The target is the phage gp6-like head-tail connector protein from the Sinorhizobium/Ensifer group.

Target sequence: MTDLPTVQALIDAHRAAMERYDGLPDGDVPDDIEAEMMTTAEALCVYRPATIEGVHLKAAYMSDCFVFVGGEGGDPDFTRAQLVSGFLPAPTA

Starting minibinder: SAEEFLEELKSKVEEMDLDEEEIEEMSEEELKKFRKKIFNLIVELYAKVQEEPGEFSEEEIESVLKDLAKLLFKMGVPKKKKKEKKKKKKKQ

Backbone model:
């Protein structure tokens, strides 16, 4: 039972969305590009890997991704509860 | 023991609790290393819980994760400034 392909797919989706976001010139960002970046980040953030290998992969990517850890003091799209939820152990069986 | 492991983790979290001034002065490289350290502790907790099922209550796990998440949010000075709020002020 491995969930590495699922974790990698979530990472790939966020990375692609982030690259689109970063590829834009300074200034206004289209709402759909910003929303996709945040939606893919949330999907990865709340996903509970079933294996320690999945947790490692998720954590390594998240430590490098500023969107997951960088609220502006406020909590615009992520809460501490969402982050905590994504690292709670998956239910057994 | 599970109790000793949790006490050790909570002690580490307390030692890592920097004030906002210290965090604001950290370079991007220093912030990345600190974030990695926090995530490594999360992984250690997960691994220990998986090794010793039934030894940790969900309440205990959640408490430690909340403390770690609090540290992460304090460190979050995101690159969201590239996105800007609704409209960027154009300087003349």
């Amino acid at each position: 039972m491995t969930d590495l392909p699922t974790v990698q797919a979530l990472i790939d989706a966020h990375r692609a969305a982030m690259e689109r976001y970063d590829g834009l010139p300074d200034g206004d960002v289209p709402d759909d590009i910003e929303a996709e970046m945040m939606t893919t980040a949330e999907a990865l953030c709340v996903y509970r890997p079933a294996t320690i290998e999945g947790v490692h992969l998720k954590a390594a990517y998240m430590s490098d991704c500023f969107v997951f850890v960088g609220g502006e003091g406020g909590d615009p799209d992520f809460t501490r509860a969402q982050l905590v939820s994504g690292f709670l152990p998956a239910p057994t069986a | 023991s599970a109790e000793e492991f949790l006490e050790e983790l909570k002690s580490k979290v307390e030692e890592m609790d920097l004030d906002e001034e210290e965090i604001e002065e950290m370079s991007e490289e220093e912030l990345k290393k600190f974030r990695k350290k926090i995530f490594n502790l999360i992984v250690e907790l997960y691994a220990k819980v998986q090794e010793e099922p039934g030894e940790f209550s969900e309440e205990e796990i959640e408490s430690v994760l909340k403390d770690l998440a609090k540290l992460l949010f304090k460190m979050g000075v995101p690159k969201k400034k590239k996105k800007e709020k609704k409209k960027k002020k154009k300087k003349q």

Every structure and every change in binding described here comes from computation, not from experiment.

Round 1 makes the binder mutations E15A, Q50H and L72A. Of the old residues only L72 reaches the target, grazing its V69 and L83. The set is predicted to be neutral, so the starting design remains the incumbent, the best so far. In a shifted pose, A72 brushes target F66 and L83, apparently trading one light contact for another.

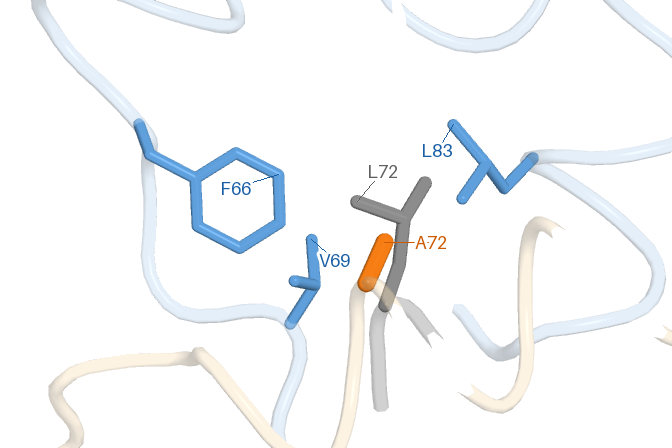
L72A near target F66, V69 and L83, with the old side chain gray, the new one orange and target residues blue. Throughout, dashed lines are the polar contacts of just the one model drawn; the discussion ignores those that don't recur across predictions.

Round 2 tries E28V, R35W and I61L. E28 has no steady partner, R35 hydrogen-bonds to the backbone of target S63 and rests on target F66, and I61 lies against target L88 and P89. The variant is predicted to bind worse. W35 keeps only target F66 and L61 only target P89, and either loss could be responsible.

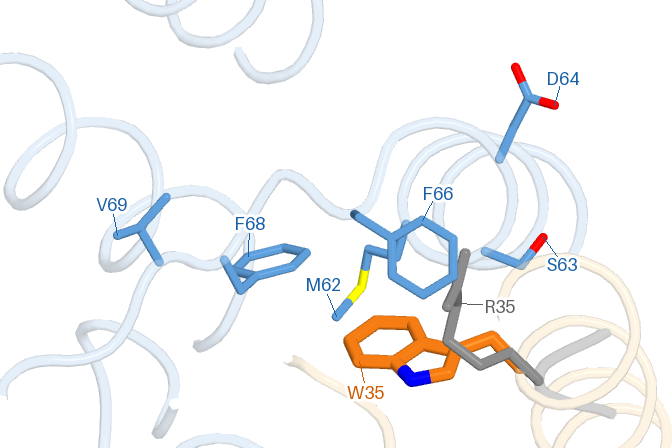
R35W beside target S63, D64 and F66.

Round 3 introduces Y46M, Q50H and E55D. Only Y46 engages the target, hydrogen-bonding to its P49 backbone and touching its T51, I52, V55 and P89. This design is predicted to bind better and becomes the incumbent. The pose moves: M46 meets target V55, F87 and P89, H50 takes over target T51 and I52, and binder A47 also reaches I52. D55 makes no lasting contact. Flexible methionine and a histidine one turn away may cover this largely nonpolar patch better than one tyrosine.

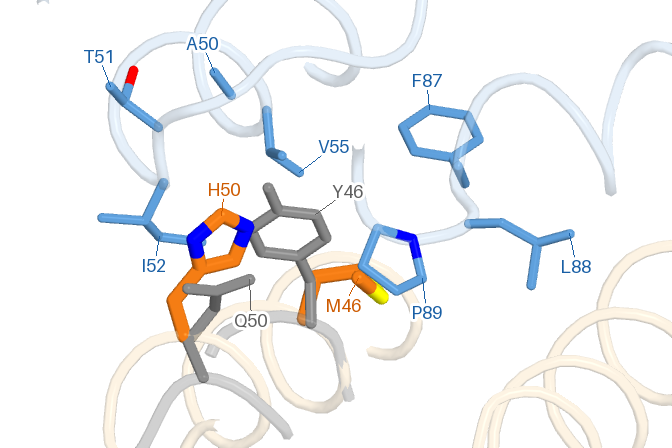
Y46M and Q50H with target T51, I52, V55, F87 and P89.

Round 4 pairs K66E with V77I. K66 leans on target V84, and V77 skims target F68. Predicted binding is about the same, and the incumbent stays. E66 forms a salt bridge with target R80, perhaps only offsetting the lost packing, while I77 just reaches target G71.

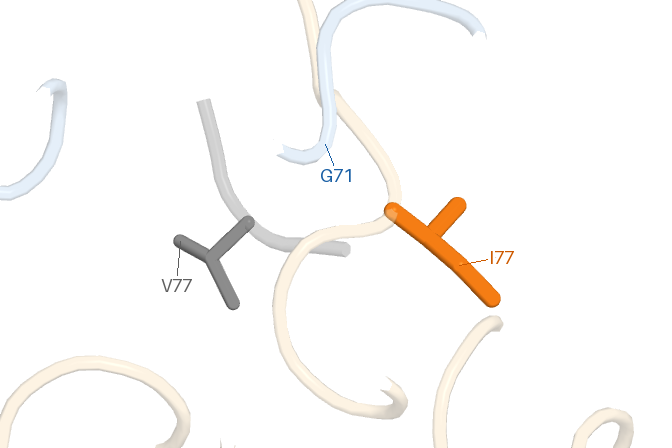
V77I near target G71, with the old binder laid onto the new pose.

Round 5 tests K32R, I42V and E58H. In the incumbent, K32 has no steady partner, I42 sits on target F87, and E58 grazes target R48 and L88. The result is level by the score and is not kept. R32 pairs with target D64, H58 rests on target L88, and V42 retains target F87. Binder M46 loses that same ring, which may cancel the gains.

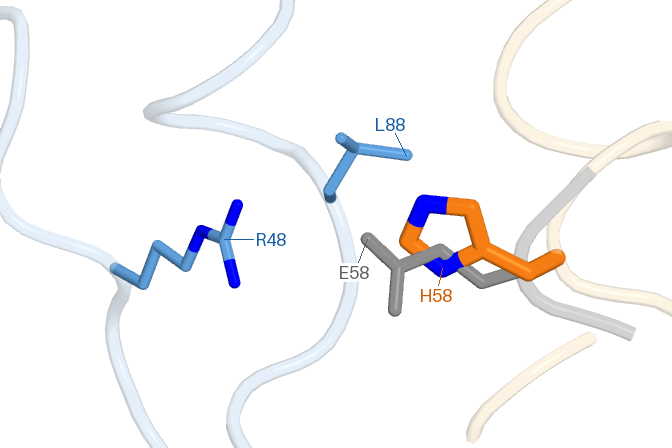
E58H beside target R48 and L88.

Round 6 combines R35V and V77W. R35 bonds to the backbone of target S63, and V77 lightly touches target F68. The pair is predicted to be neutral and is set aside. W77 spreads over target M62, F66, F68 and V69, while V35 loses the hydrogen bond. The two effects may balance, and added contact alone evidently does not ensure a better prediction.

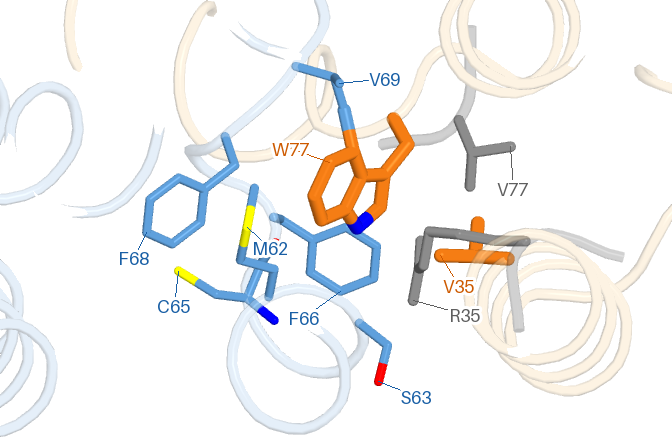
V77W and R35V among target M62, S63, F66, F68 and V69.

Round 7 makes R35I and L72A, replacing the arginine bonded to target S63 and a leucine that now lies on target F68. The mutations are expected to enhance affinity, and both are carried forward. In a new pose, I35 fits against target S63, F66 and V69, and A72 meets target V69. Binder E28 and L31 gain target F66, and binder K32 bonds to the backbone of target D64. Isoleucine may fill space that valine could not, but because L72A appeared in a neutral set earlier, the benefit could depend on the combination.

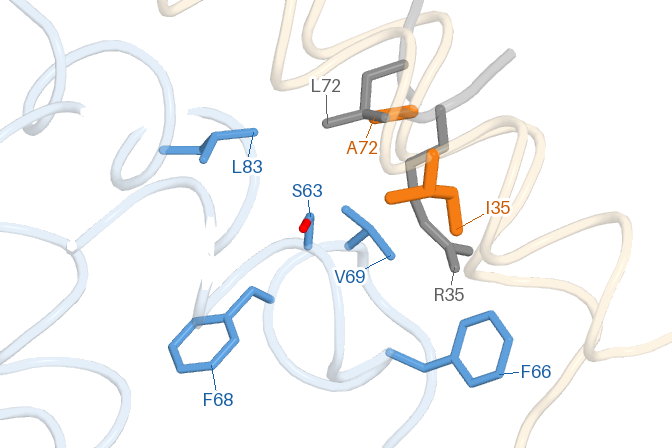
R35I and L72A with target S63, F66, F68 and V69.

Round 8 brings I61T and K87R. I61 covers target L88 and P89, whereas binder K87 has no regular partner. The variant is predicted to bind far worse. T61 loses both contacts, and R87 merely grazes target Y21. A smaller, polar threonine probably suits that hydrophobic loop poorly.

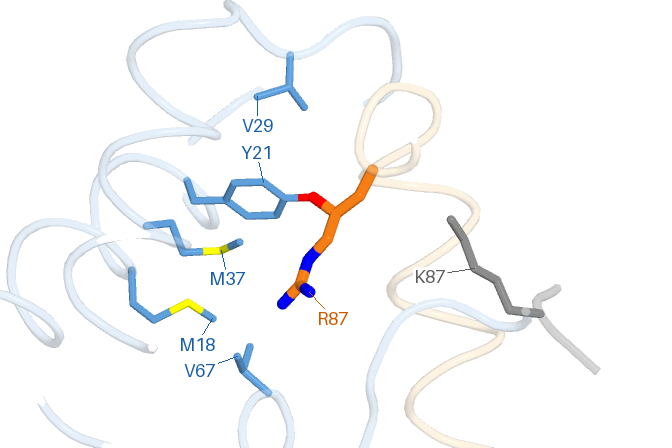
K87R near target M18, Y21 and V29, with the old binder laid onto the new pose.

Round 9 tries E28F, I35E and A69M. E28 touches target F66, I35 touches target S63, F66 and V69, and A69 faces target R80 and L83. The set is predicted to be deleterious. F28 keeps its partner and M69 reaches target L83, V84 and F87, but E35 retains only a faint touch on target V69. Placing a charge at this mostly nonpolar spot is a likely cost.

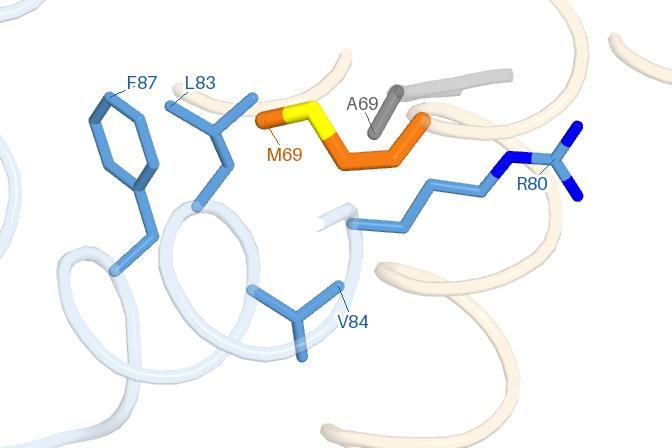
A69M among target R80, L83, V84 and F87.

Round 10 changes consecutive lysines with K81P, K82N and K83M. K81 forms a salt bridge with target D22 and touches target E72, K82 meets target D26, and K83 meets target Y21. Affinity is expected to change little, and the incumbent stands. P81 and N82 disengage, while M83 lies against target Y21 and E72. The lost lysine contacts seem to contribute little.

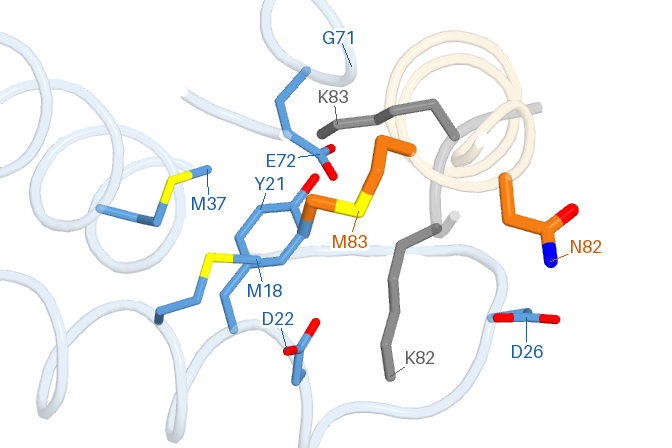
K83M and K82N near target Y21, D26 and E72.

Round 11 introduces E25A, E52H and K79Q. Neither glutamate has a steady contact, and K79 only skims target G71. The design is superior by the score and becomes the incumbent. Q79 settles on target F66, binder K80 gains hydrogen bonds to the backbone of target G71 and G73, and binder K83 moves from target Y21 to target E72. Since A25 and H52 remain unengaged, a closer fit to the target's glycine-rich loop is the likeliest explanation, though K79Q is not tested alone.

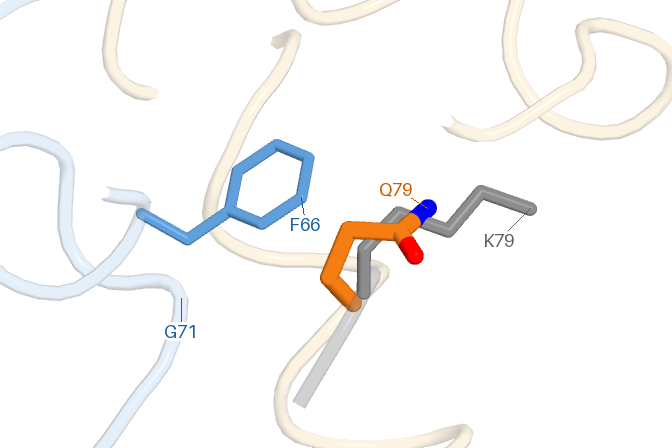
K79Q with target F66 and G71.

Round 12 tests F39M, M46W and G76V. F39 nestles among target A59, M62, S63, V69, L83 and F87, M46 touches target V55 and P89, and G76 grazes target F66 and V69 through G71. Binding is predicted to be much worse. W46 and V76 find new partners, but M39 no longer reaches target A59, V69 or L83, and binder K32 and K36 lose their polar links to target D64. Methionine may underfill the ring's pocket, and the added bulk elsewhere may disturb the fit.

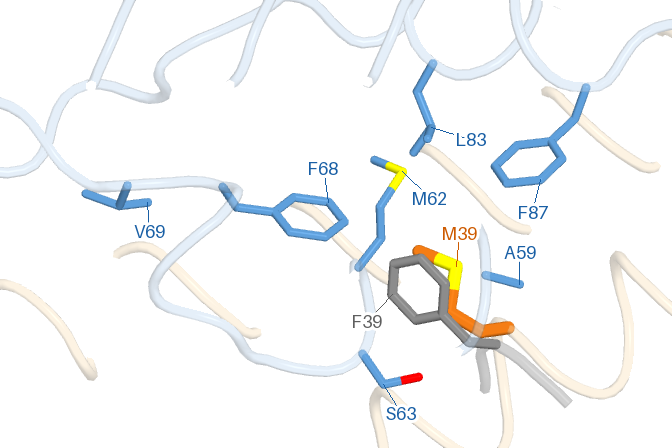
F39M among target A59, M62, V69, L83 and F87.

Round 13 pairs I61Y with G76R. I61 rests on target L88 and P89, and G76 lies just within reach of the target's glycine-rich loop. The pair is expected to reduce affinity sharply. Y61 keeps only target P89, R76 presses on target V69 and G70, and binder helix 3 loses contacts with target V55, D64 and F66. Both replacements may be too large for their places.

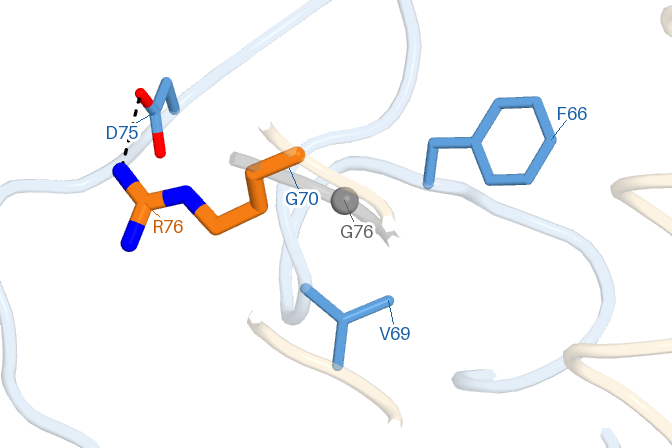
G76R beside target F66, V69 and G70.

Round 14 makes L31A, F34Y and K66E. L31 touches target F66, F34 has no steady partner, and K66 touches target V84. The variant is inferior by the score. A31 still meets target F66 and E66 again pairs with target R80, but binder I35 loses target V69 and binder F73 loses target F68 and G70. That weaker packing may outweigh the salt bridge.

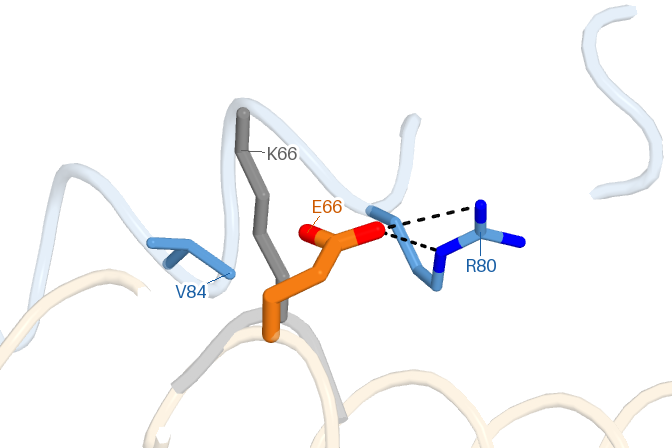
K66E with target R80 and V84.

Round 15 brings F39D, L65V and K83L. F39 occupies the pocket lined by target M62, L83 and F87, L65 lies on target F87 and L88, and K83 forms a salt bridge with target E72. The set is predicted to be strongly deleterious. No reliable binding pose emerges, so new contacts cannot be read. Burying a charged aspartate in a hydrophobic pocket is the chief suspect.

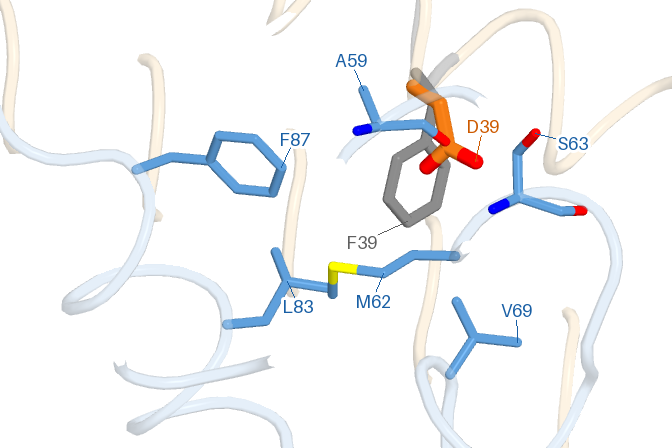
F39D laid onto the earlier design's pose, among target A59, M62, L83 and F87.

Round 16 tries E14K, H50K and A72L. E14 makes no lasting contact, H50 covers target T51 and I52, and A72 touches target V69. The design is predicted to bind worse. K50 keeps the same partners and L72 adds target L83, yet binder L31, K32 and F73 lose contacts with target F66, D64 and F68, respectively. Restoring leucine may crowd a pose that formed around alanine.

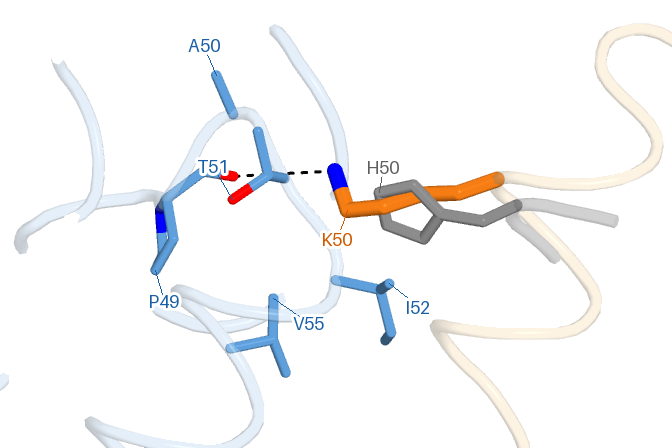
H50K beside target T51, I52 and V55.

Round 17 combines I35A and F73Y. I35 contacts target S63, F66 and V69, while F73 is surrounded by target F68, V69, G70, P76, T79, R80 and L83. The pair is far inferior by the score. A35 retains only target V69, and Y73 only target R80. Alanine probably leaves a gap, and the snug site around the ring may have no room for a hydroxyl.

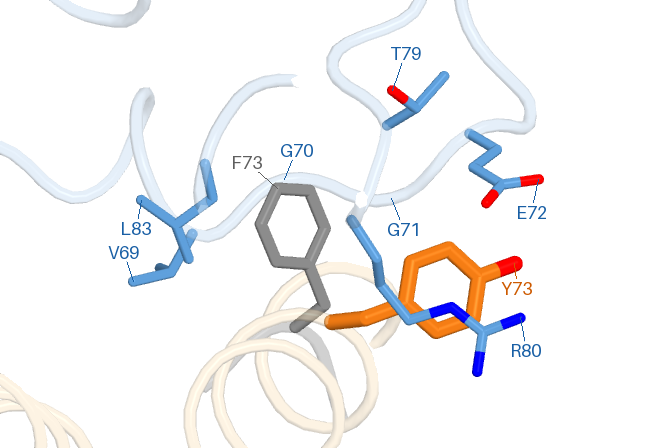
F73Y with target V69, G70, T79, R80 and L83.

Round 18 introduces E62L, L65D and A72N. E62 touches target L88, L65 touches target F87 and L88, and A72 touches target V69. Affinity is expected to fall greatly. The complex cannot be modelled with confidence, so contacts offer no explanation. Aspartate and asparagine would plausibly pay to shed water against these nonpolar partners and gain little in return.

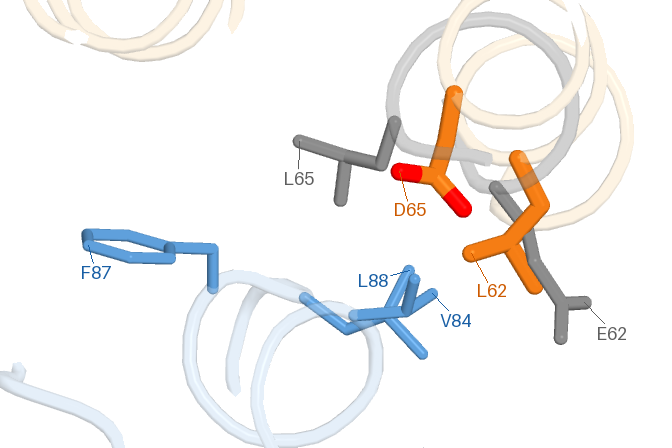
L65D and E62L laid onto the earlier design's pose, near target V84, F87 and L88.

Round 19 tests H50F, A72L and F73W. H50 sits on target T51 and I52, A72 on target V69, and F73 in the site between target F68 and L83. The set is predicted to be deleterious. F50 adds target A50 and V55 and L72 adds target L83, but W73 only brushes target V69, P76 and R80. Tryptophan appears too big for the space phenylalanine fills.

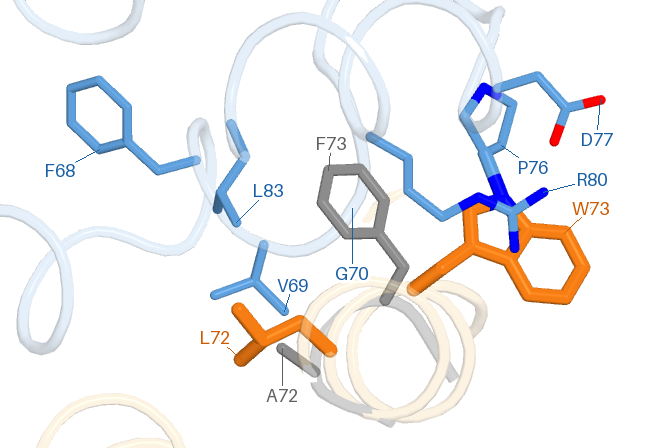
F73W and A72L among target V69, P76, R80 and L83.

The best design is the incumbent from round 11, which carries E25A, R35I, Y46M, Q50H, E52H, E55D, L72A and K79Q. It is predicted to bind far better than the start, with a confidently modelled interface.

Final minibinder: SAEEFLEELKSKVEEMDLDEEEIEAMSEEELKKFIKKIFNLIVELMAKVHEHPGDFSEEEIESVLKDLAKLAFKMGVPQKKKKEKKKKKKKQ

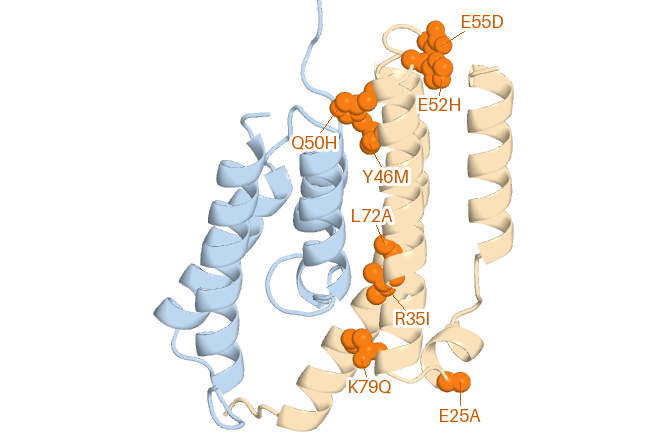
The whole final complex, with the target pale blue, the binder pale orange and side chains that differ from the start as orange spheres.

The predictions favor a closely fitted, mostly hydrophobic face on binder helices 3 and 4. At its center are two phenylalanines, F39 among target M62, L83 and F87, and F73 between target V69 and R80. Around them, the favored choices are isoleucine at 35 against target F66 and V69, a small alanine at 72, and aliphatic I61 and L65 over target F87 to P89. Methionine at 46 with histidine at 50 suits the patch around target I52 and V55. Polar binder residues complete the rim: K32 and K36 meet target D64, Q79 meets target F66, and K80 bonds to the backbone of the target's glycine-rich loop.

Because the mutations come in groups, each single-position preference is an inference. With that limit, the predictions argue against acidic residues at binder positions 35, 39 and 65, threonine or tyrosine at 61, a larger ring at 73, and added bulk at 72 or 76. New salt bridges at the edge bring no predicted gain in the combinations tried, so preserving the fit of the nonpolar center comes first.